A binder for this site on a STAS/SEC14 domain-containing protein from an uncultured Aureispira species has to cover oily side chains spread over helices and strands, while accommodating the polar and charged groups among them. Burying nonpolar surface is generally favorable, but a polar group that loses its water needs a new partner.

The target sequence is: MEKISFPPYVEIIWLEDVNAVQAKWTELHLSLEKFKEVTDAVMKMLLSHNSTIWIADQYNSEGVFNKKIIDFITNELVGDAVTNYGIKLVLTVAPRVKGISSLNTRRWLGDVQEMVDFTMASFATIEDCKQWIHDNK

The starting design, a 64-residue helical minibinder, is: MKLTEEEVERIMDRILEKLREKKEKGGISRVVSAAIAFLFSFNFPDIVQQYGEEVEDLFDRLLA

This is the structural model for those sequences.
């Protein structure tokens, strides 16, 4: 099983059964510089396998990334991911430890999904995520 | 200090309304759509709870 570890933050795992890269987060409190190392590893793994499926797995994580990372995602990462790496969809495994009500979160996700031209979905477990990938190939 | 769920809901509703208006007026580009999708993949409502209007301002800039 191909895996790149960035302890204590995240493991980057190639999921051959669904042809996707899983970023399995545990600790979100990292520097922007380390976050860039992680996203570079994800992109390299996607490229090396000719995959366009990124799974943001936050099942075992809590909280949110710092503001510098949020800004980087919106201002730099996404443009690069779409333009240079051809990412076609981003899938999420939601945290087991709840922050905001899951009912409200599902409503907002559904509304956003209808308005944007990019495939996104969120799941309670990695198993549900894999099933969705199989069903939508 | 984190926002209440009620405060988060108000901000989220405003953001969704801005998205609807943008879609009606000319659509949302694929790159902007991807940015929104990536933010939601990192638990955007919880990000709103933590950062409040700073993140709403980020959306305003994305949709500009």

Every structure and binding change described here comes from computation, with nothing measured at the bench. Substitutions are always in the binder, and each mutant is made from, and compared with, the best design so far.

Does Q49->R make a stronger binder, a weaker binder, or no change? No change is predicted. In the binder's helix 3, glutamine and arginine both lie against target I100. Arginine keeps that contact but finds no partner for its charge, and the starting design stays in place.

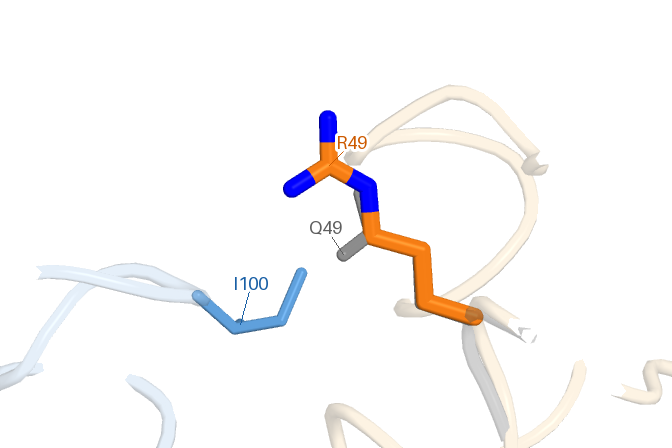
Q49->R is shown beside target I100, with the old side chain in gray, the new one in orange and target residues in blue. In every panel, a dashed line is a polar contact in that particular model; a bond that most other predictions lack is treated as absent in the text.

What is the call on A34->I: keep, cut, or indifferent? Indifferent, as predicted binding is flat. Alanine in binder helix 2 touches target F118, and isoleucine reaches target V78 as well. Elsewhere, binder D46 loses its hydrogen bond to the backbone of target I100. The added bulk brings no net benefit, so alanine stays.

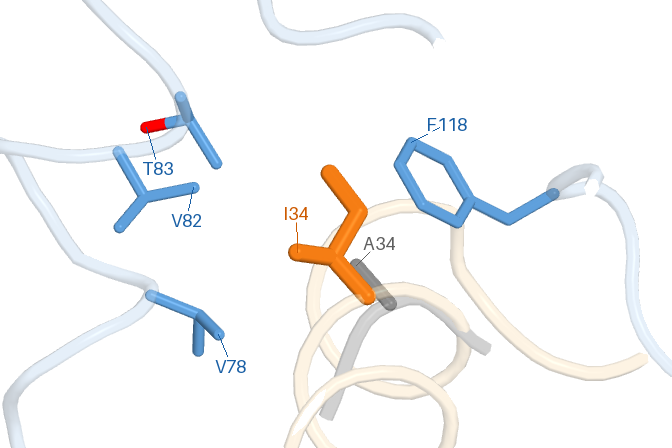
A34->I is shown among target V78, V82, T83 and F118.

Is the D46->S mutant a poorer binder than the best design so far? No, it is predicted to be equivalent. Aspartate in binder helix 3 hydrogen-bonds to the backbone of target I100, whereas serine only grazes target V64 and I100. That bond therefore seems dispensable, though serine is not adopted.

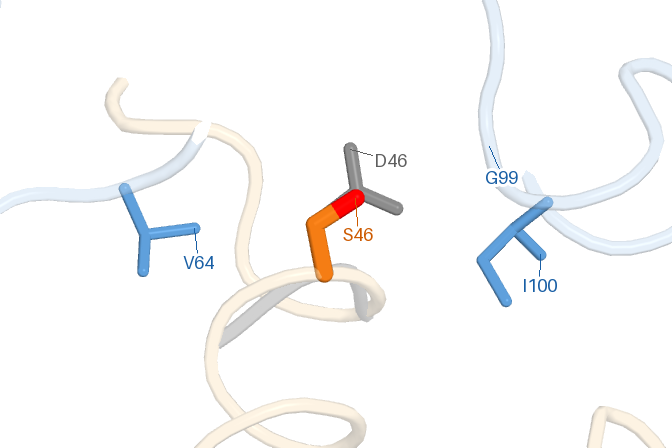
D46->S is shown near target V64, G99 and I100.

How does A35->S alter the way the binder recognises the target? Modelled recognition is essentially unchanged. This helix 2 position trades alanine's nonpolar contact with target V78 for contact with target T74 and a hydrogen bond to its backbone. The gain and loss may cancel, and the substitution is left behind.

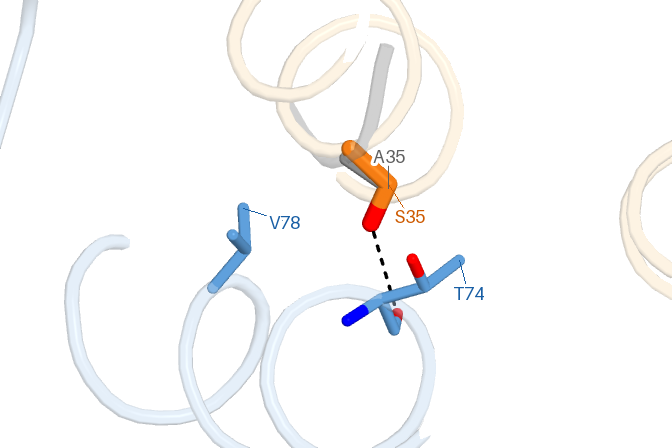
A35->S is shown with target T74 and V78.

With L39->A, is binding tightened or loosened? Loosened, by the look of the prediction. Leucine in binder helix 2 rests against target T74, which alanine can scarcely reach, and binder E5 also loses its hydrogen bond to the backbone of target S101. The shorter side chain probably leaves a gap in the packing, so leucine is retained.

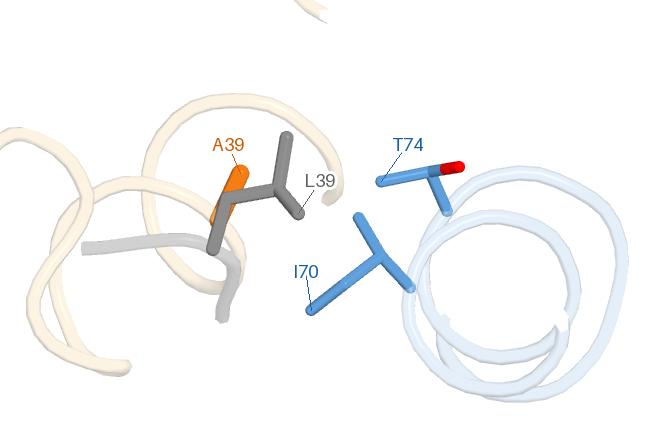
L39->A is shown next to target I70 and T74.

Where does S33->A + A34->L belong: stronger binder, weaker binder, or no change? The prediction is no change. In binder helix 2, L34 extends beyond target F118 to reach target V78, A81, V82 and I87. However, binder A33 gives up serine's hydrogen bond to the backbone of target D117, and binder R30 lets go there too. Broader packing may offset the lost bonds, and neither substitution is carried forward.

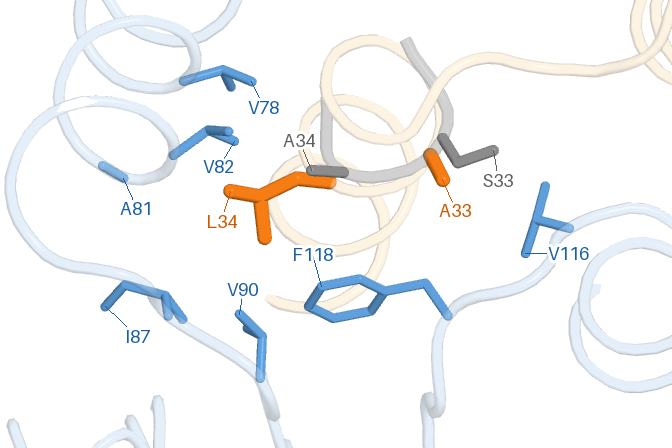
S33->A + A34->L is shown with target V78, A81, V82, I87, V116 and F118.

Keep, cut, or indifferent for R30->Q + I47->V? Indifferent, with computed binding about level. Arginine in binder helix 2 hydrogen-bonds to the backbone of target D117 and leans on target F118, while glutamine merely brushes that aspartate. In helix 3, valine preserves isoleucine's contacts with target V64 and I70. The pair is tolerated but not adopted.

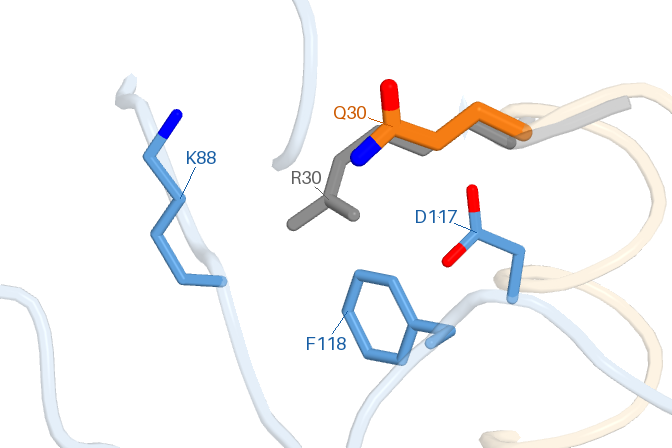
R30->Q is shown near target K88, D117 and F118.

Is V8->Y + S41->L a poorer binder than the best design so far? Yes, it is predicted to be far poorer. In binder helix 1, tyrosine exchanges valine's contact with target I100 for a hydrogen bond to target T105. In helix 2, leucine meets target V90 and T92, but the binder backbone there no longer hydrogen-bonds to target Q58 and T92. Crowding is a plausible cause, though either enlarged side chain could be responsible, and both are dropped.

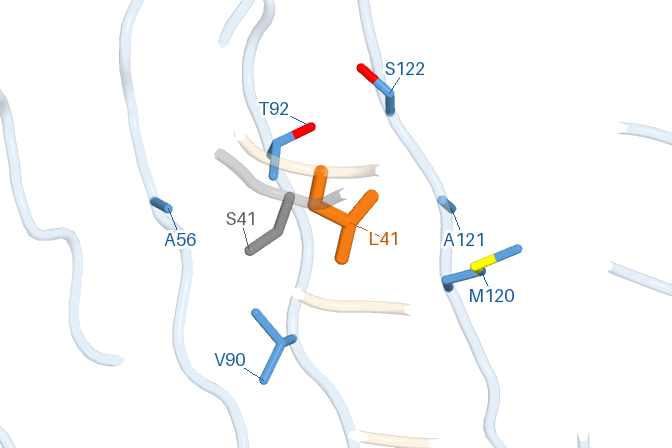
S41->L is shown among target A56, V90, T92 and M120.

What does A35->I do to recognition of the target? Predicted recognition improves. Alanine in binder helix 2 touches only target V78, while isoleucine spans target T74 and V78, a helical turn apart. Binder F38 also picks up target I87, and binder D13 gains a hydrogen bond to target W108. Since serine here makes no difference, the benefit probably comes from a larger nonpolar side chain fitting this face of the target helix. This mutant becomes the best design so far.

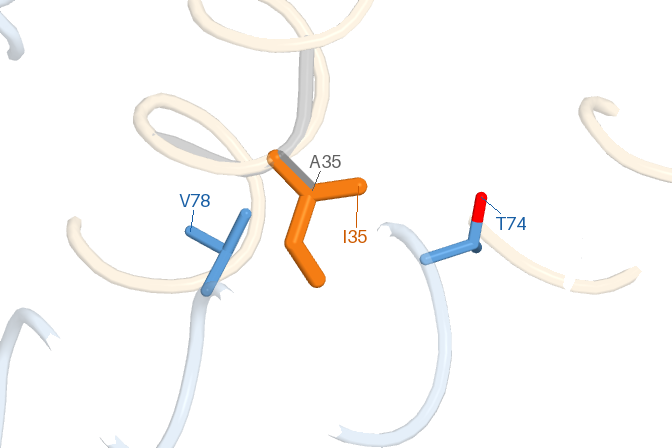
A35->I is shown with target T74 and V78.

Does L58->I tighten or loosen binding? Seemingly neither, according to the prediction. Both isomers sit against target T74 from binder helix 4, so moving the branch point appears to matter little. The design keeps its leucine.

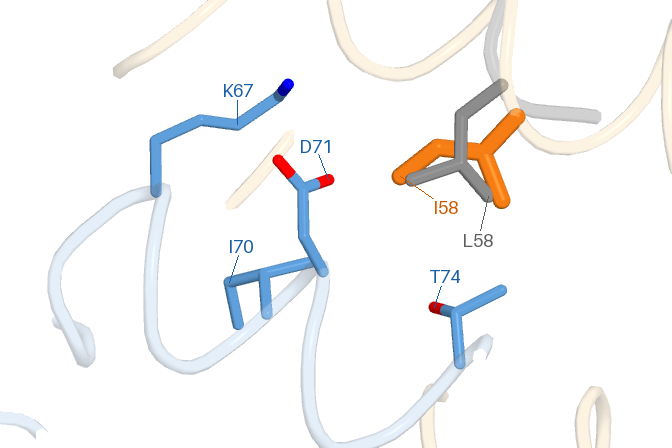
L58->I is shown alongside target K67, I70, D71 and T74.

Which bin takes S41->A + I47->M: stronger binder, weaker binder, or no change? Stronger binder, as modelled. In binder helix 2, alanine keeps serine's contact with target V90 but loses the backbone hydrogen bond to target Q58. In helix 3, methionine covers target V64 and I70 just as isoleucine does. Farther off, binder E5 gains hydrogen bonds to target S101 and N104. Removing a hydroxyl from oily surroundings may help, as may methionine's flexibility, but neither effect is isolated. Both substitutions join I35 in the best design so far.

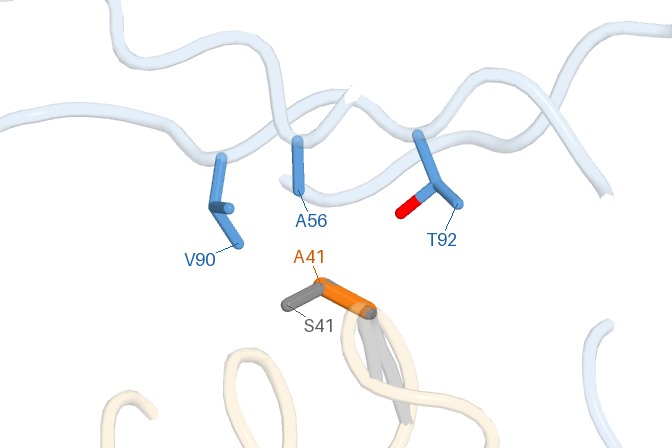
S41->A is shown with target A56, V90 and T92.

Is I35->F + A37->S one to keep, cut, or treat with indifference? Cut, because predicted binding worsens sharply. In binder helix 2, phenylalanine still touches target T74 and V78. Serine keeps alanine's contact with target F118, loses target M120, and hydrogen-bonds to the backbone of target V90 and T119. Binder E5 loses its bonds to target S101 and N104. The ring may be too bulky, or the hydroxyl poorly suited to a nonpolar patch, and the pair cannot distinguish these explanations.

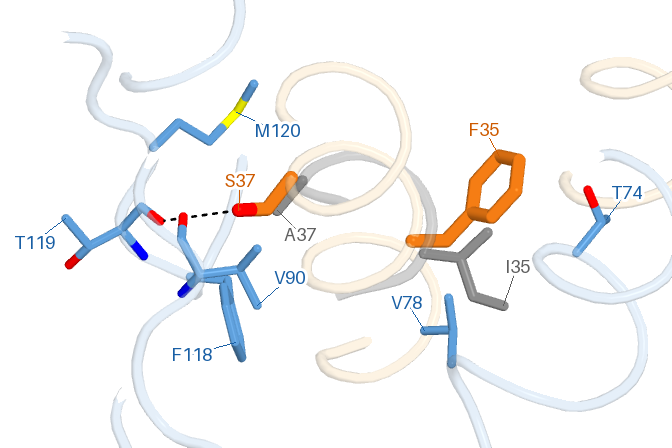
I35->F + A37->S is shown with target T74, V78, V90, F118, T119 and M120.

Does Q49->R + L58->I make a poorer binder than the best design so far? No, an equivalent one is predicted. Arginine in binder helix 3 stays on target I100 and adds a hydrogen bond to the backbone of target G99. Isoleucine in helix 4 keeps target T74 but loses leucine's contact with target D71. Each substitution is also neutral alone in an earlier design, and neither is taken up.

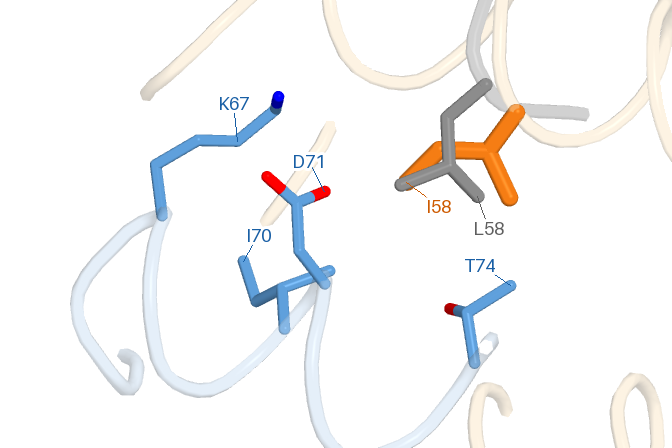
L58->I is shown near target K67, I70, D71 and T74.

How is recognition affected by L16->V? Computed recognition stays about the same. Leucine in binder helix 1 lies against target W108 and D111, and the shorter valine reaches only the aspartate. Binder D13 gains a hydrogen bond to target W108 and binder L19 meets target V112, which may compensate. Leucine remains.

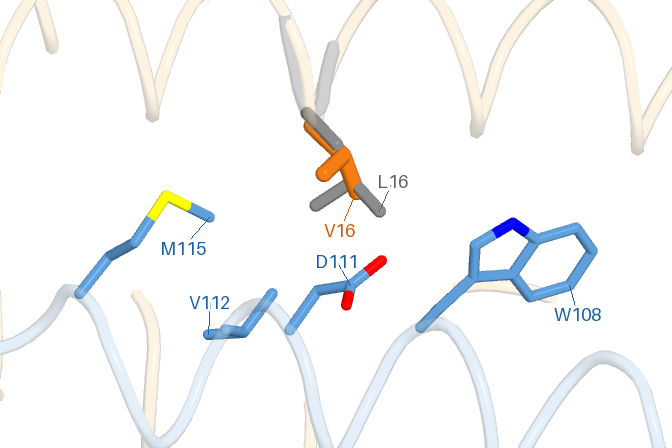
L16->V is shown with target W108, D111, V112 and M115.

With V31->L, is the hold on the target tighter or looser? Apparently neither, in the model. Valine in binder helix 2 only skims target V78, G79 and T83, and leucine only skims the glycine. The position seems too peripheral for an extra carbon to matter, so valine stays.

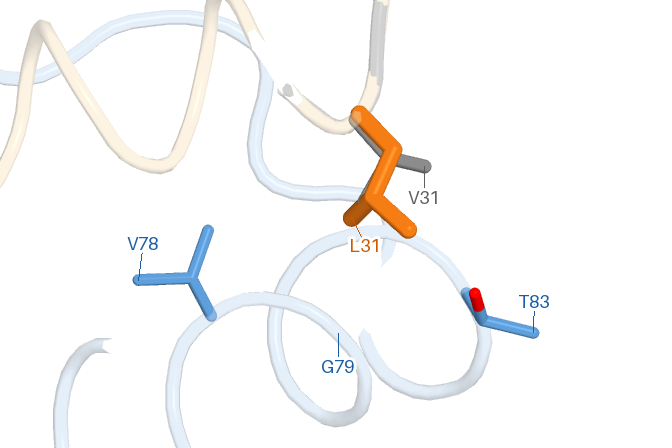
V31->L is shown beside target V78, G79 and T83.

Should A41->S + M47->L be filed under stronger binder, weaker binder, or no change? A weaker binder is predicted. Serine in binder helix 2 replaces alanine's contact with target V90 by a hydrogen bond to target T92, while leucine in helix 3 retains methionine's partners, target V64 and I70. Binder E5 loses the bonds it gained to target S101 and N104. The result fits a preference for binder A41, M47 or both, and both are kept.

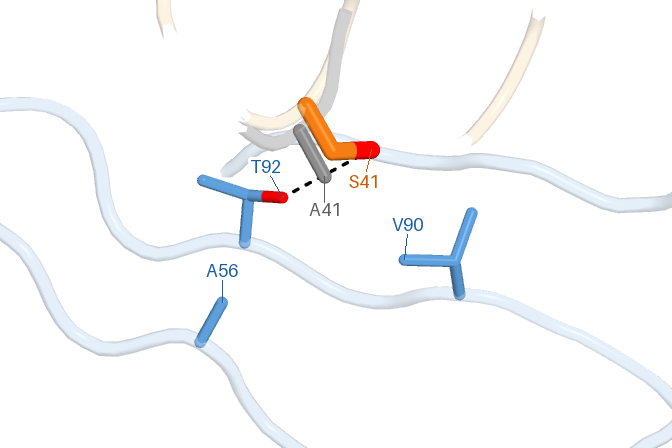
A41->S is shown with target A56, V90 and T92.

What is the verdict on F40->I + N43->L: keep, cut, or indifferent? Cut, since modelled binding is far worse. Isoleucine in binder helix 2 touches target W108, V112 and M120, as phenylalanine does. In the following loop, leucine stays against target P95 and touches target Q58, but cannot make asparagine's hydrogen bond to it. Either the smaller surface at binder position 40 or an oily group beside the target's amide could explain the fall.

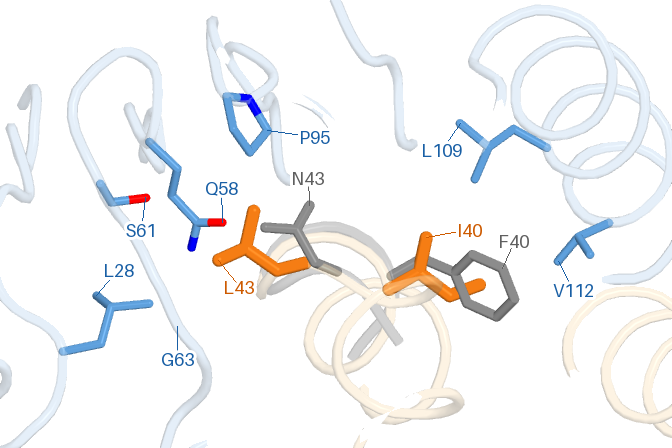
F40->I + N43->L is shown with target Q58, P95, L109 and V112.

Is the A34->V + F38->V mutant a poorer binder than the best design so far? Yes, it is expected to be poorer. From binder helix 2, F38 nestles among target W54, V78, I87, V90 and F118, whereas V38 reaches only target I73 and V78. Binder V34 adds target V78 and V82 to alanine's contact with target F118. Because larger residues at binder position 34 are tolerated in earlier mutants, losing the ring is the likelier cause, though it is not tested alone. Both substitutions are discarded.

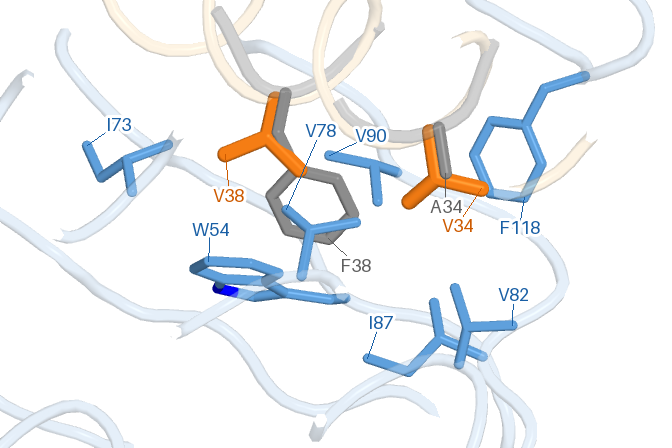
A34->V + F38->V is shown among target W54, I73, V78, V82, I87, V90 and F118.

How does I35->L + L58->Y change recognition of the target? Predicted recognition worsens greatly. Leucine in binder helix 2 keeps isoleucine's partners, target T74 and V78. Tyrosine in helix 4 retains target D71 and T74, reaches target I70 and hydrogen-bonds to the aspartate, while binder Y51 loses its bond to the backbone of target K67. These contacts do not readily explain so large a drop. Altered branching or the tyrosine's bulk might disturb the fit, and neither is adopted.

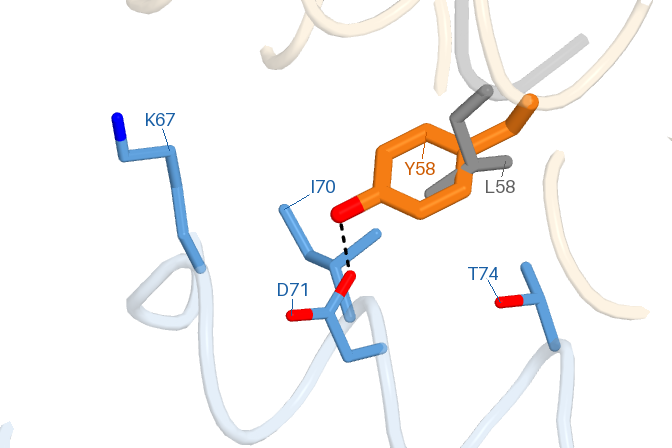
L58->Y is shown alongside target K67, I70, D71 and T74.

The best design overall carries A35->I + S41->A + I47->M. It is predicted to bind far better than the starting design, and its interface is modelled with confidence.

Its sequence is: MKLTEEEVERIMDRILEKLREKKEKGGISRVVSAIIAFLFAFNFPDMVQQYGEEVEDLFDRLLA

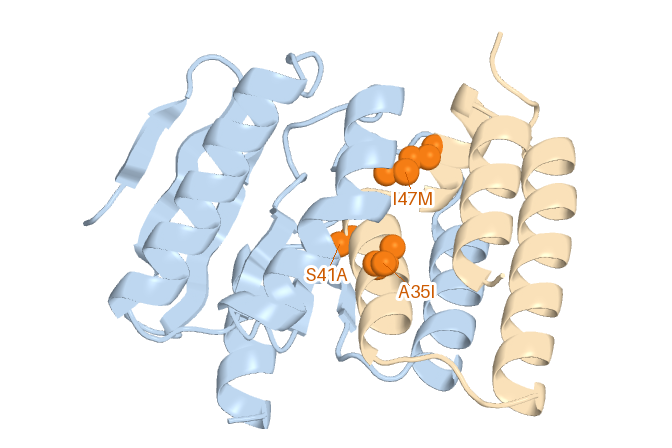
The whole final complex is shown with the target in pale blue, the binder in pale orange, and the side chains from A35->I + S41->A + I47->M as orange spheres.

The predictions favor a binder whose helix 2 presents a closely fitted nonpolar face. The clearest single preferences are isoleucine at binder position 35, across target T74 and V78, and leucine over alanine at 39. Paired substitutions suggest, less firmly, an aromatic ring at binder 38 for the pocket around target W54 and F118, small alanines at binder 37 and 41 against the target's strands, and methionine at binder 47 over target V64 and I70. They also favor keeping binder F40 against target W108, V112 and M120, together with binder N43 as a polar partner for target Q58.

Binder positions 16, 30, 31, 33, 34, 46 and 49 appear more forgiving, and 58 accepts leucine or isoleucine. The predictions argue against shrinking the large nonpolar residues of helix 2, and against the combinations that put bulkier side chains at binder 8 and 41, phenylalanine at 35 with serine at 37, or leucine at 35 with tyrosine at 58. An added hydrogen bond is no assurance of better predicted binding here, where side-chain size and shape seem to count for more.